# Swaps in an antibody Fv against a glutaredoxin-like protein

Target, a bilaterian glutaredoxin-like protein: MLLSQKLFVAGSLIRQHCTRTQLPVLTLFTKDPCPLCDEAKAELEPYKHRFELQEVDITLPENRVWFDRYRFDIPVFHLNGQFLMMHRVNSTLLEKHLSKAIEQ

Starting Fv: VH: QVELVQSGAEVKKPGESLKISCKGSGYTFTSYFLGWVRQAPGKGLEWMGIIDPEDGDTRYSPSFQGQVTISADKSISTAYLQWSSLKASDTAMYYCATWKHGRAAFKYWGQGTLVTVSS VL: DIALTQPASVSGSPGQSITISCTGTSSNIEEYDFVSWYQQHPGKAPKLMIYDVSKRPSGVSNRFSGSKSGNTASLTISGLQAEDEADYYCSSPEGPETELVFGGGTKLTVL

Structure prediction before any mutation:
């Protein structure tokens, strides 16, 4: 007869699960200068704690794919790598998709 | 006050080259994108391409890529549409139009340039 | 490929309201708020009547209004007048890649 001792340590099991929440990544495709991109960032201020902002300068050589795609449409936003909105912040779309990202 | 004035009508033969112009006034030329739109006789509007006059960057509709050249000279507030070798199917009205950055709409339009290509 | 479908013609009597539809073959109208409408009288350049689905440029009569529902945008002209007789085109970008697409156009006749 094989007896395995299982040691159950009473502890903060549920508290350990709560420390792993990761914010969605909002990517802004931009350049310098971009006044519309600056306006869009200002409109994001009320939401800034609900995502991590990543800025991609489309004029850098390594970002040629994004330059070719988005040059005439910046500011462009992706959420977790997926296209979200362009030209300006759309607060209705942003709120909808931020709510979905939290549910995961 | 904003005005886009295009060069006059052209009558050409197949195989000839052509460069038509669009001169802007009453606004800061480099603060707006400029596009070209074709309208064949009795047909609808077709977007051909767009230029940023500030740096000369262009983007063409796939249907017109390699068929025409769009350029601009910001020192004289003028954009151009150019063919190296015209075809009879290039017979159309050609409009230039601008929109403010961050919009997807043409607010100001030139009067049009009629290009007729026939033997 | 994106196409914008408009009826070939519509008609109305002076004083009536009419609506011209513009339906995408993809979800571009539903997903984006960049539908524009242009009026073109014979021999004239197009004129922007509506942008961003429902906004009017300064100088455009409030008889012109725009809306969308699902993947269909609509231009409504109330109080129809003889000078409204023209061709009307919708336009929308194909997506983030900036290719603008025009609808085939609708001829409005005022009877």

The site took in target residues F67 to D73, a strand and loop from F83 to N90, and nearby helix residues including L36 and L93. In the starting design, VH surrounded R71 with acidic side chains and packed against F72, while VL covered F83 and M86.

Binder residues carry a VH or VL label, and unlabelled residues belong to the target. Numbering is sequential along each chain. Every structure here was predicted and every outcome inferred from those predictions, with nothing measured.

## 1. VH D55E

The swap VH D55E in CDR-H2 gave a better predicted binder and was kept. The aspartate had formed a salt bridge with R71, whereas the longer glutamate only grazed it. VH G102 also lost its backbone hydrogen bond to H87, and VL F34 its packing against R88. These losses did not explain the gain.

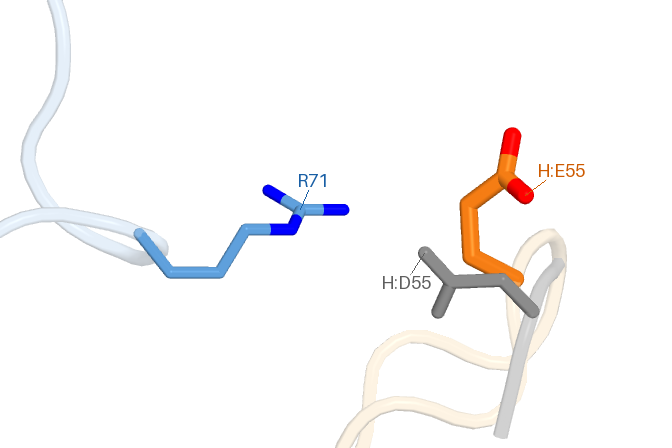
VH D55E beside target R71, with the old side chain in gray, the new one in orange and the target in blue. In every panel, a dashed line is a polar contact in that particular model; the text follows the consensus of the predictions, so the two can differ.

## 2. VH Y32R and VL E30G

With VH Y32R and VL E30G, the Fv was far less likely to bind, by the model, and the pair was dropped. Neither original residue, each in its chain's first CDR, had steadily touched the target. The variant could not be placed reliably, which left the cause open.

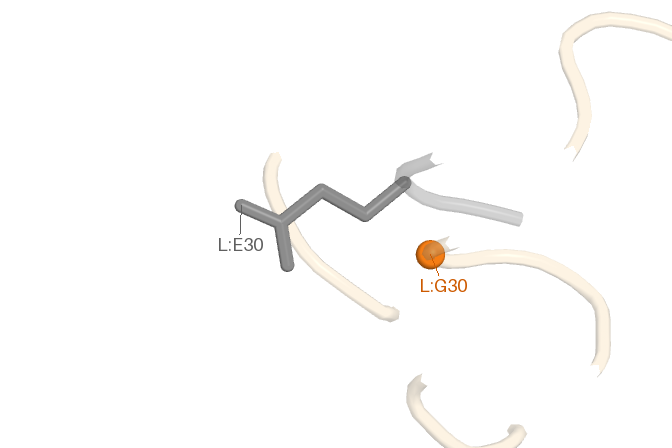
VL E30G overlaid on the earlier design's pose, with no target residue close enough to draw.

## 3. VH F106Y

VH F106Y in CDR-H3 made predicted affinity much lower and was discarded. The phenylalanine had no stable target contact, and the variant yielded no trustworthy complex. The added hydroxyl may have disturbed packing within the Fv.

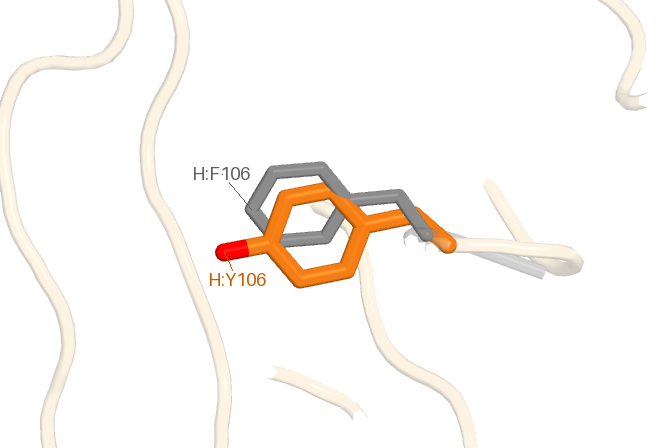
VH F106Y overlaid on the earlier design's pose, with no target residue in drawing range.

## 4. VH I50M and VH H101M

Combining VH I50M and VH H101M produced a far poorer predicted binder, so neither was kept. VH I50 in CDR-H2 had rested against F72, and VH H101 in CDR-H3 had brushed L36. No dependable binding arrangement emerged. A flexible methionine may have supported F72 less well than branched isoleucine, but the two swaps were not separated.

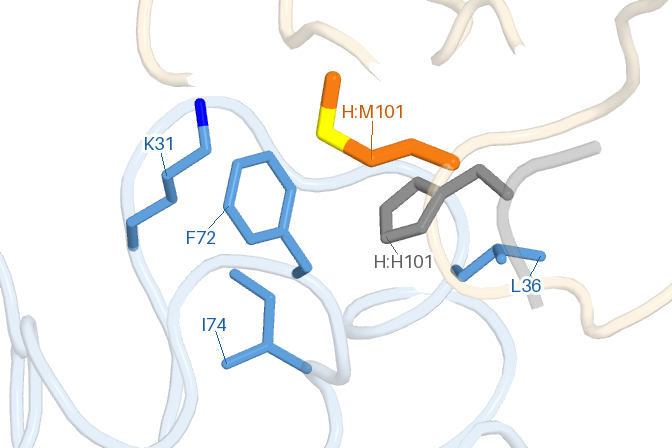
VH H101M with target K31, L36, F72 and I74.

## 5. VH F33Y and VL F34Y

VH F33Y and VL F34Y together lowered predicted affinity and were set aside. In CDR-H1, VH Y33 retained the packing against F72 and added a hydrogen bond to the R71 backbone. In CDR-L1, VL Y34 lay against F83 and M86 instead of M86 and H87, and hydrogen-bonded to the M86 backbone.

The Fv also shifted. VH H101 gained a backbone hydrogen bond to R88, and VH R103 a salt bridge with D73. However, VH D52 lost its R71 salt bridge and F72 contact, and VH R59 its bond to the D68 backbone. The new polar contacts apparently did not repay those displaced.

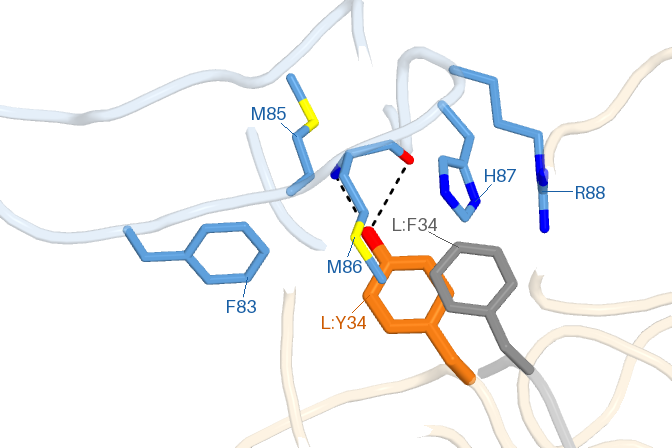
VL F34Y with target F83, M85, M86, H87 and R88.

## 6. VL E30G and VL G95P

VL E30G with VL G95P made the Fv far more likely to bind, by the model, and both joined VH D55E in the best design so far. VL G95 in CDR-L3 had scarcely reached M86, but proline sat against both F83 and M86. Its ring plausibly supplied nonpolar surface and stiffened the loop.

VL position 30 had no steady target contact before or after. Elsewhere, VL K55 no longer lay near the similarly charged R88, and VL E97 lost its packing against R69. Proline offered the more visible explanation, though neither swap was tested alone.

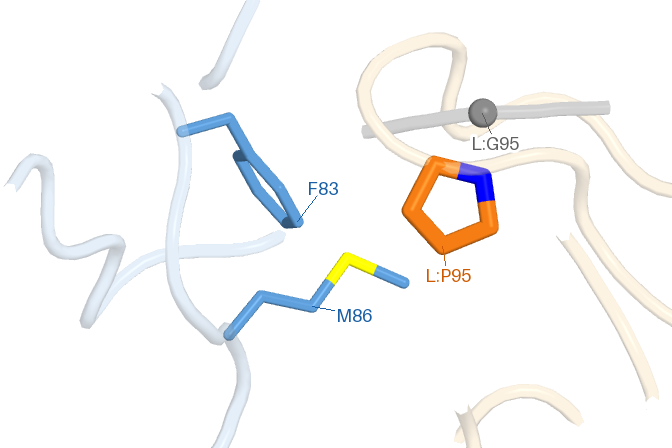
VL G95P with target F83 and M86.

## 7. VH R59W

After VH R59W in CDR-H2, predicted affinity was far lower, so arginine stayed. It had hydrogen-bonded to the R69 backbone, leaned on F72 and formed a salt bridge with D73. The variant had no reliable placement, perhaps because a bulky, neutral ring could not fill all those roles.

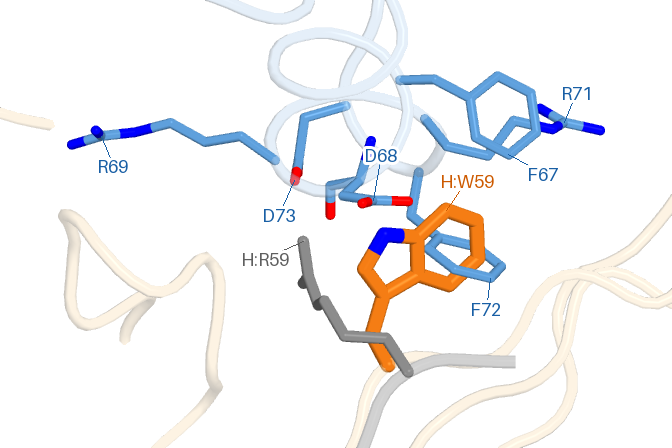
VH R59W overlaid on the earlier design's pose, with target residues including R69, F72 and D73.

## 8. VH G102N

VH G102N in CDR-H3 left predicted affinity about the same and was not adopted. Glycine had lightly touched L36, H87 and R88. Asparagine packed against the first two and made a backbone hydrogen bond to R88. The cost of partly burying a polar amide may have offset these contacts.

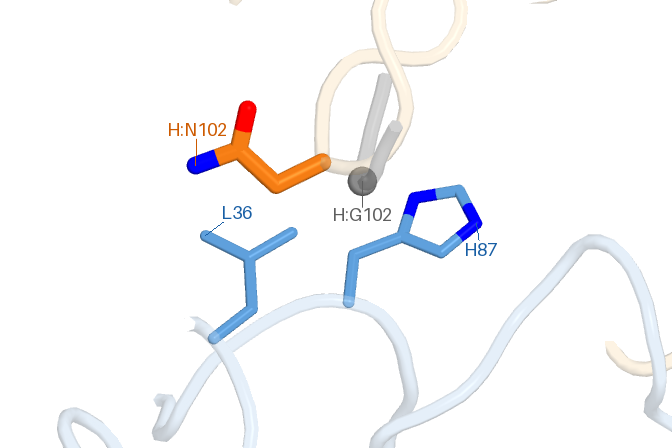
VH G102N with target L36 and H87.

## 9. VH I50Y and VL Y32V

The pair VH I50Y and VL Y32V gave a much poorer predicted binder and was rejected. VH I50 had contacted F72, while VL Y32 in CDR-L1 had spanned F83 and L93. Crowding at the first position or lost reach at the second could have been responsible, but there was no credible complex to check.

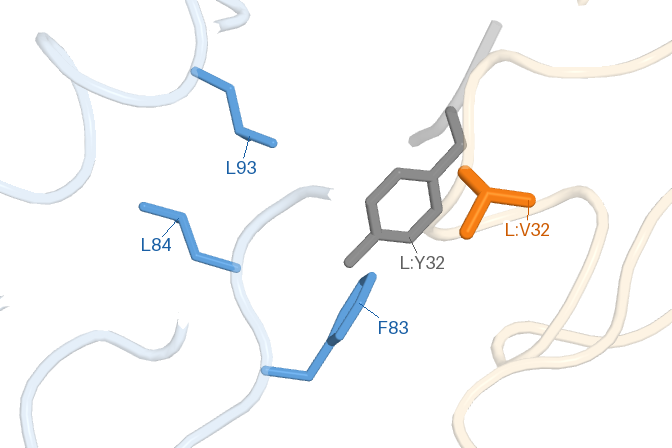
VL Y32V with target F83, L84 and L93.

## 10. VL P96D

VL P96D in CDR-L3 left the Fv less likely to bind, by the model, and proline was retained. Aspartate still met F83, as proline had. VL F34 gained packing against R88, while VL T98 lost its packing against D73. A carboxylate probably suited the aromatic neighbour less well, and the loop may have loosened.

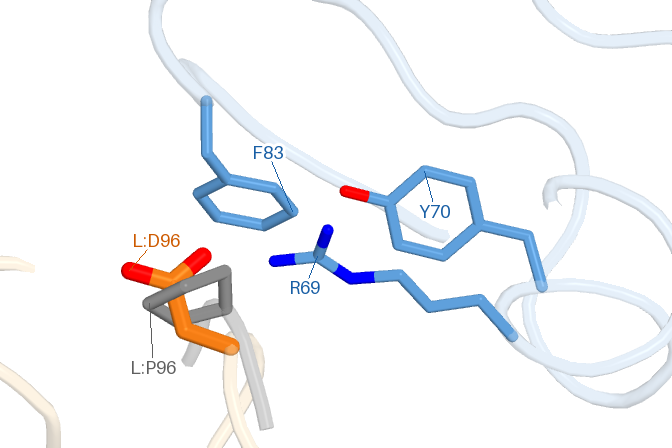
VL P96D with target R69, Y70 and F83.

## 11. VL E31D

VL E31D in CDR-L1 gave a roughly equivalent predicted binder and was not carried forward. Glutamate had lain against L93, which the shorter aspartate only skimmed. That contact seemed to matter little.

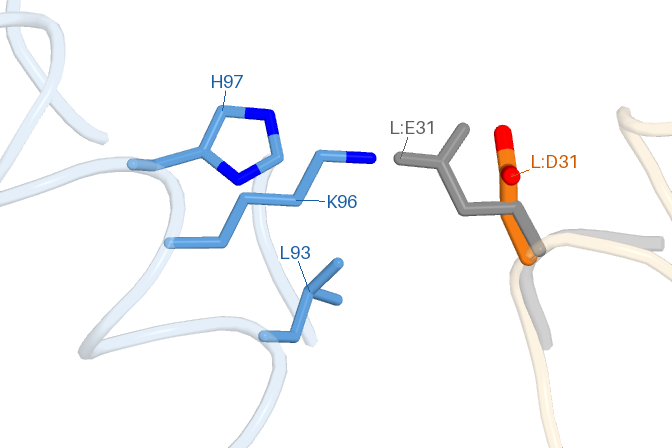
VL E31D with target L93, K96 and H97.

## 12. VL T98K

With VL T98K in CDR-L3, predicted affinity was lower, so threonine remained. It had hydrogen-bonded to D73 and nestled against D73 and M86. Lysine held no steady target contact, although VL F34 gained packing against R88. A short hydroxyl-bearing side chain apparently fitted beside D73 better than a long, positive one.

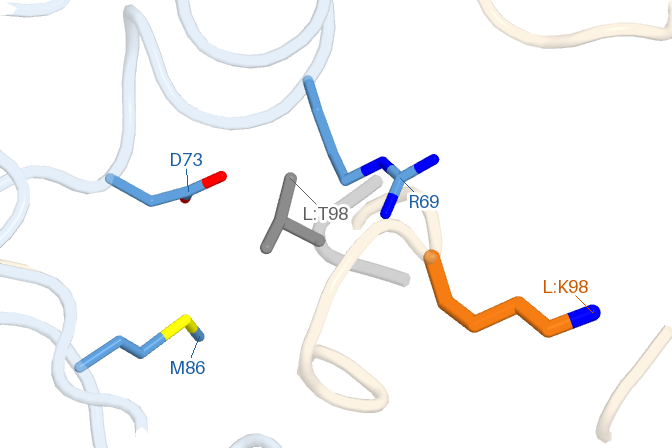
VL T98K with target R69, D73 and M86.

## 13. VH R59Y and VL Y32F

VH R59Y plus VL Y32F made binding far less likely, by the model, and both were dropped. The variant found no convincing position on the target. VL F32 preserved the ring that had met F83 and L93, whereas VH Y59 removed the charge paired with D73. Step 7 pointed to losing arginine as the likelier cause, without clearing the VL swap.

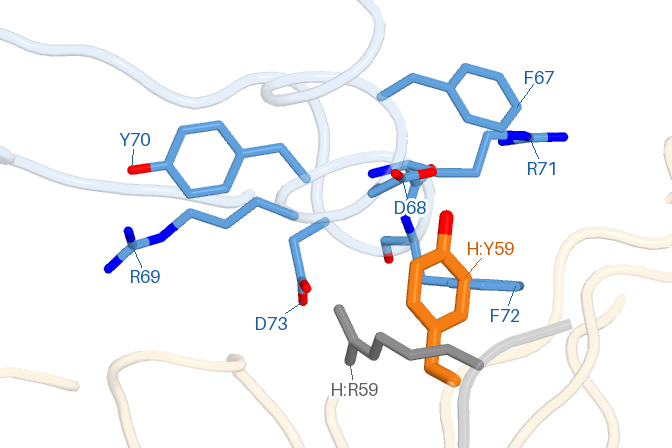
VH R59Y overlaid on the earlier design's pose, with target F67 through D73.

## 14. VL Y32V and VL P96A

VL Y32V and VL P96A yielded a poorer predicted binder and were not kept. Valine only brushed F83 and M86, where tyrosine had covered F83 and L93, and alanine gave up proline's contact with F83. VL D33 gained a hydrogen bond to N90, VL F34 packed against R88, and VL T98 moved its packing from D73 to R69. Uncovering F83 probably outweighed the additions.

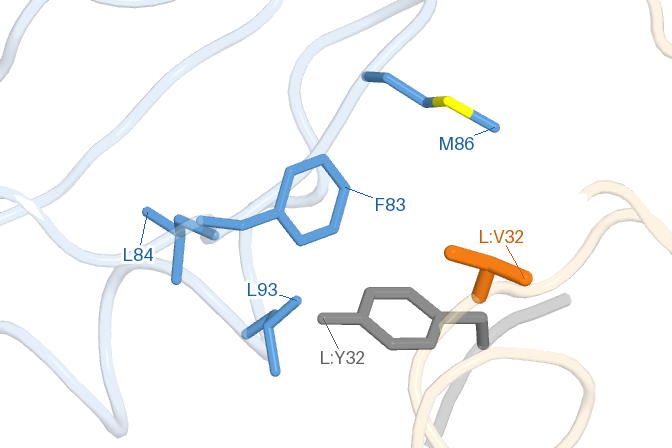
VL Y32V with target F83, L84, M86 and L93.

## 15. VH F33L and VL F34I

For VH F33L with VL F34I, predicted affinity was much lower, and both phenylalanines stayed. VH F33 had pressed against F72, and VL F34 against M86 and H87. The variant's placement was uncertain. Smaller aliphatic groups may have failed to replace the flat rings at either or both positions.

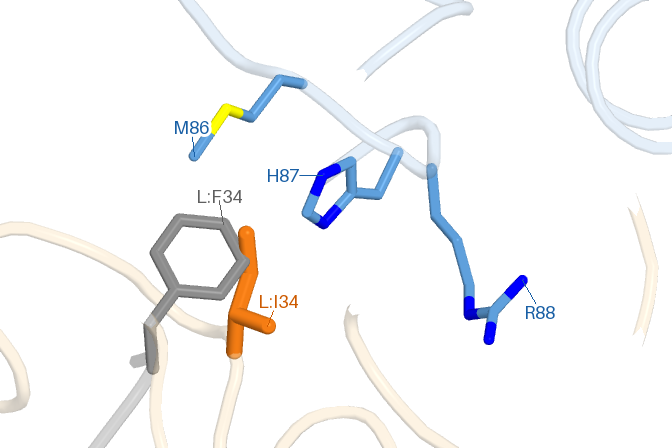
VL F34I with target M86, H87 and R88.

## The final design and what the target wants

The overall best came from step 6 and carried VH D55E, VL E30G and VL G95P. It was a far better predicted binder than the start, with moderate confidence in its modelled interface.

Final Fv: VH: QVELVQSGAEVKKPGESLKISCKGSGYTFTSYFLGWVRQAPGKGLEWMGIIDPEEGDTRYSPSFQGQVTISADKSISTAYLQWSSLKASDTAMYYCATWKHGRAAFKYWGQGTLVTVSS VL: DIALTQPASVSGSPGQSITISCTGTSSNIGEYDFVSWYQQHPGKAPKLMIYDVSKRPSGVSNRFSGSKSGNTASLTISGLQAEDEADYYCSSPEPPETELVFGGGTKLTVL

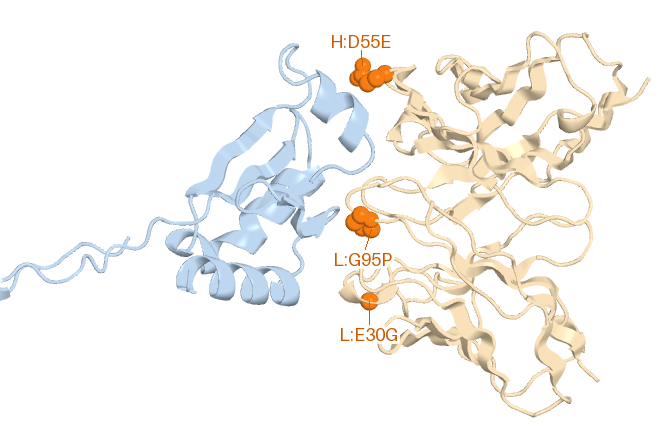
The final complex, with the target pale blue, the binder pale orange and side chains changed from the start as orange spheres.

Around R71, F72 and D73, the predictions favored charge pairing combined with close packing. Acidic VH D52 and VH D57 met R71, hydrophobic VH F33 and VH I50 met F72, and positive VH R59 and small, polar VL T98 met D73. Around F83 and M86, they favored rings: aromatic VL Y32 and VL F34, and prolines at VL 93, 95 and 96. Nearby, acidic VL D52 paired with R88.

The predictions disfavored replacing VH R59 with an aromatic residue, putting aspartate at VL 96 or lysine at VL 98, and adding a hydroxyl to VH F106. Paired swaps that shrank the contacting rings or replaced VH I50 also fared poorly, and extra hydrogen bonds did not ensure higher predicted affinity.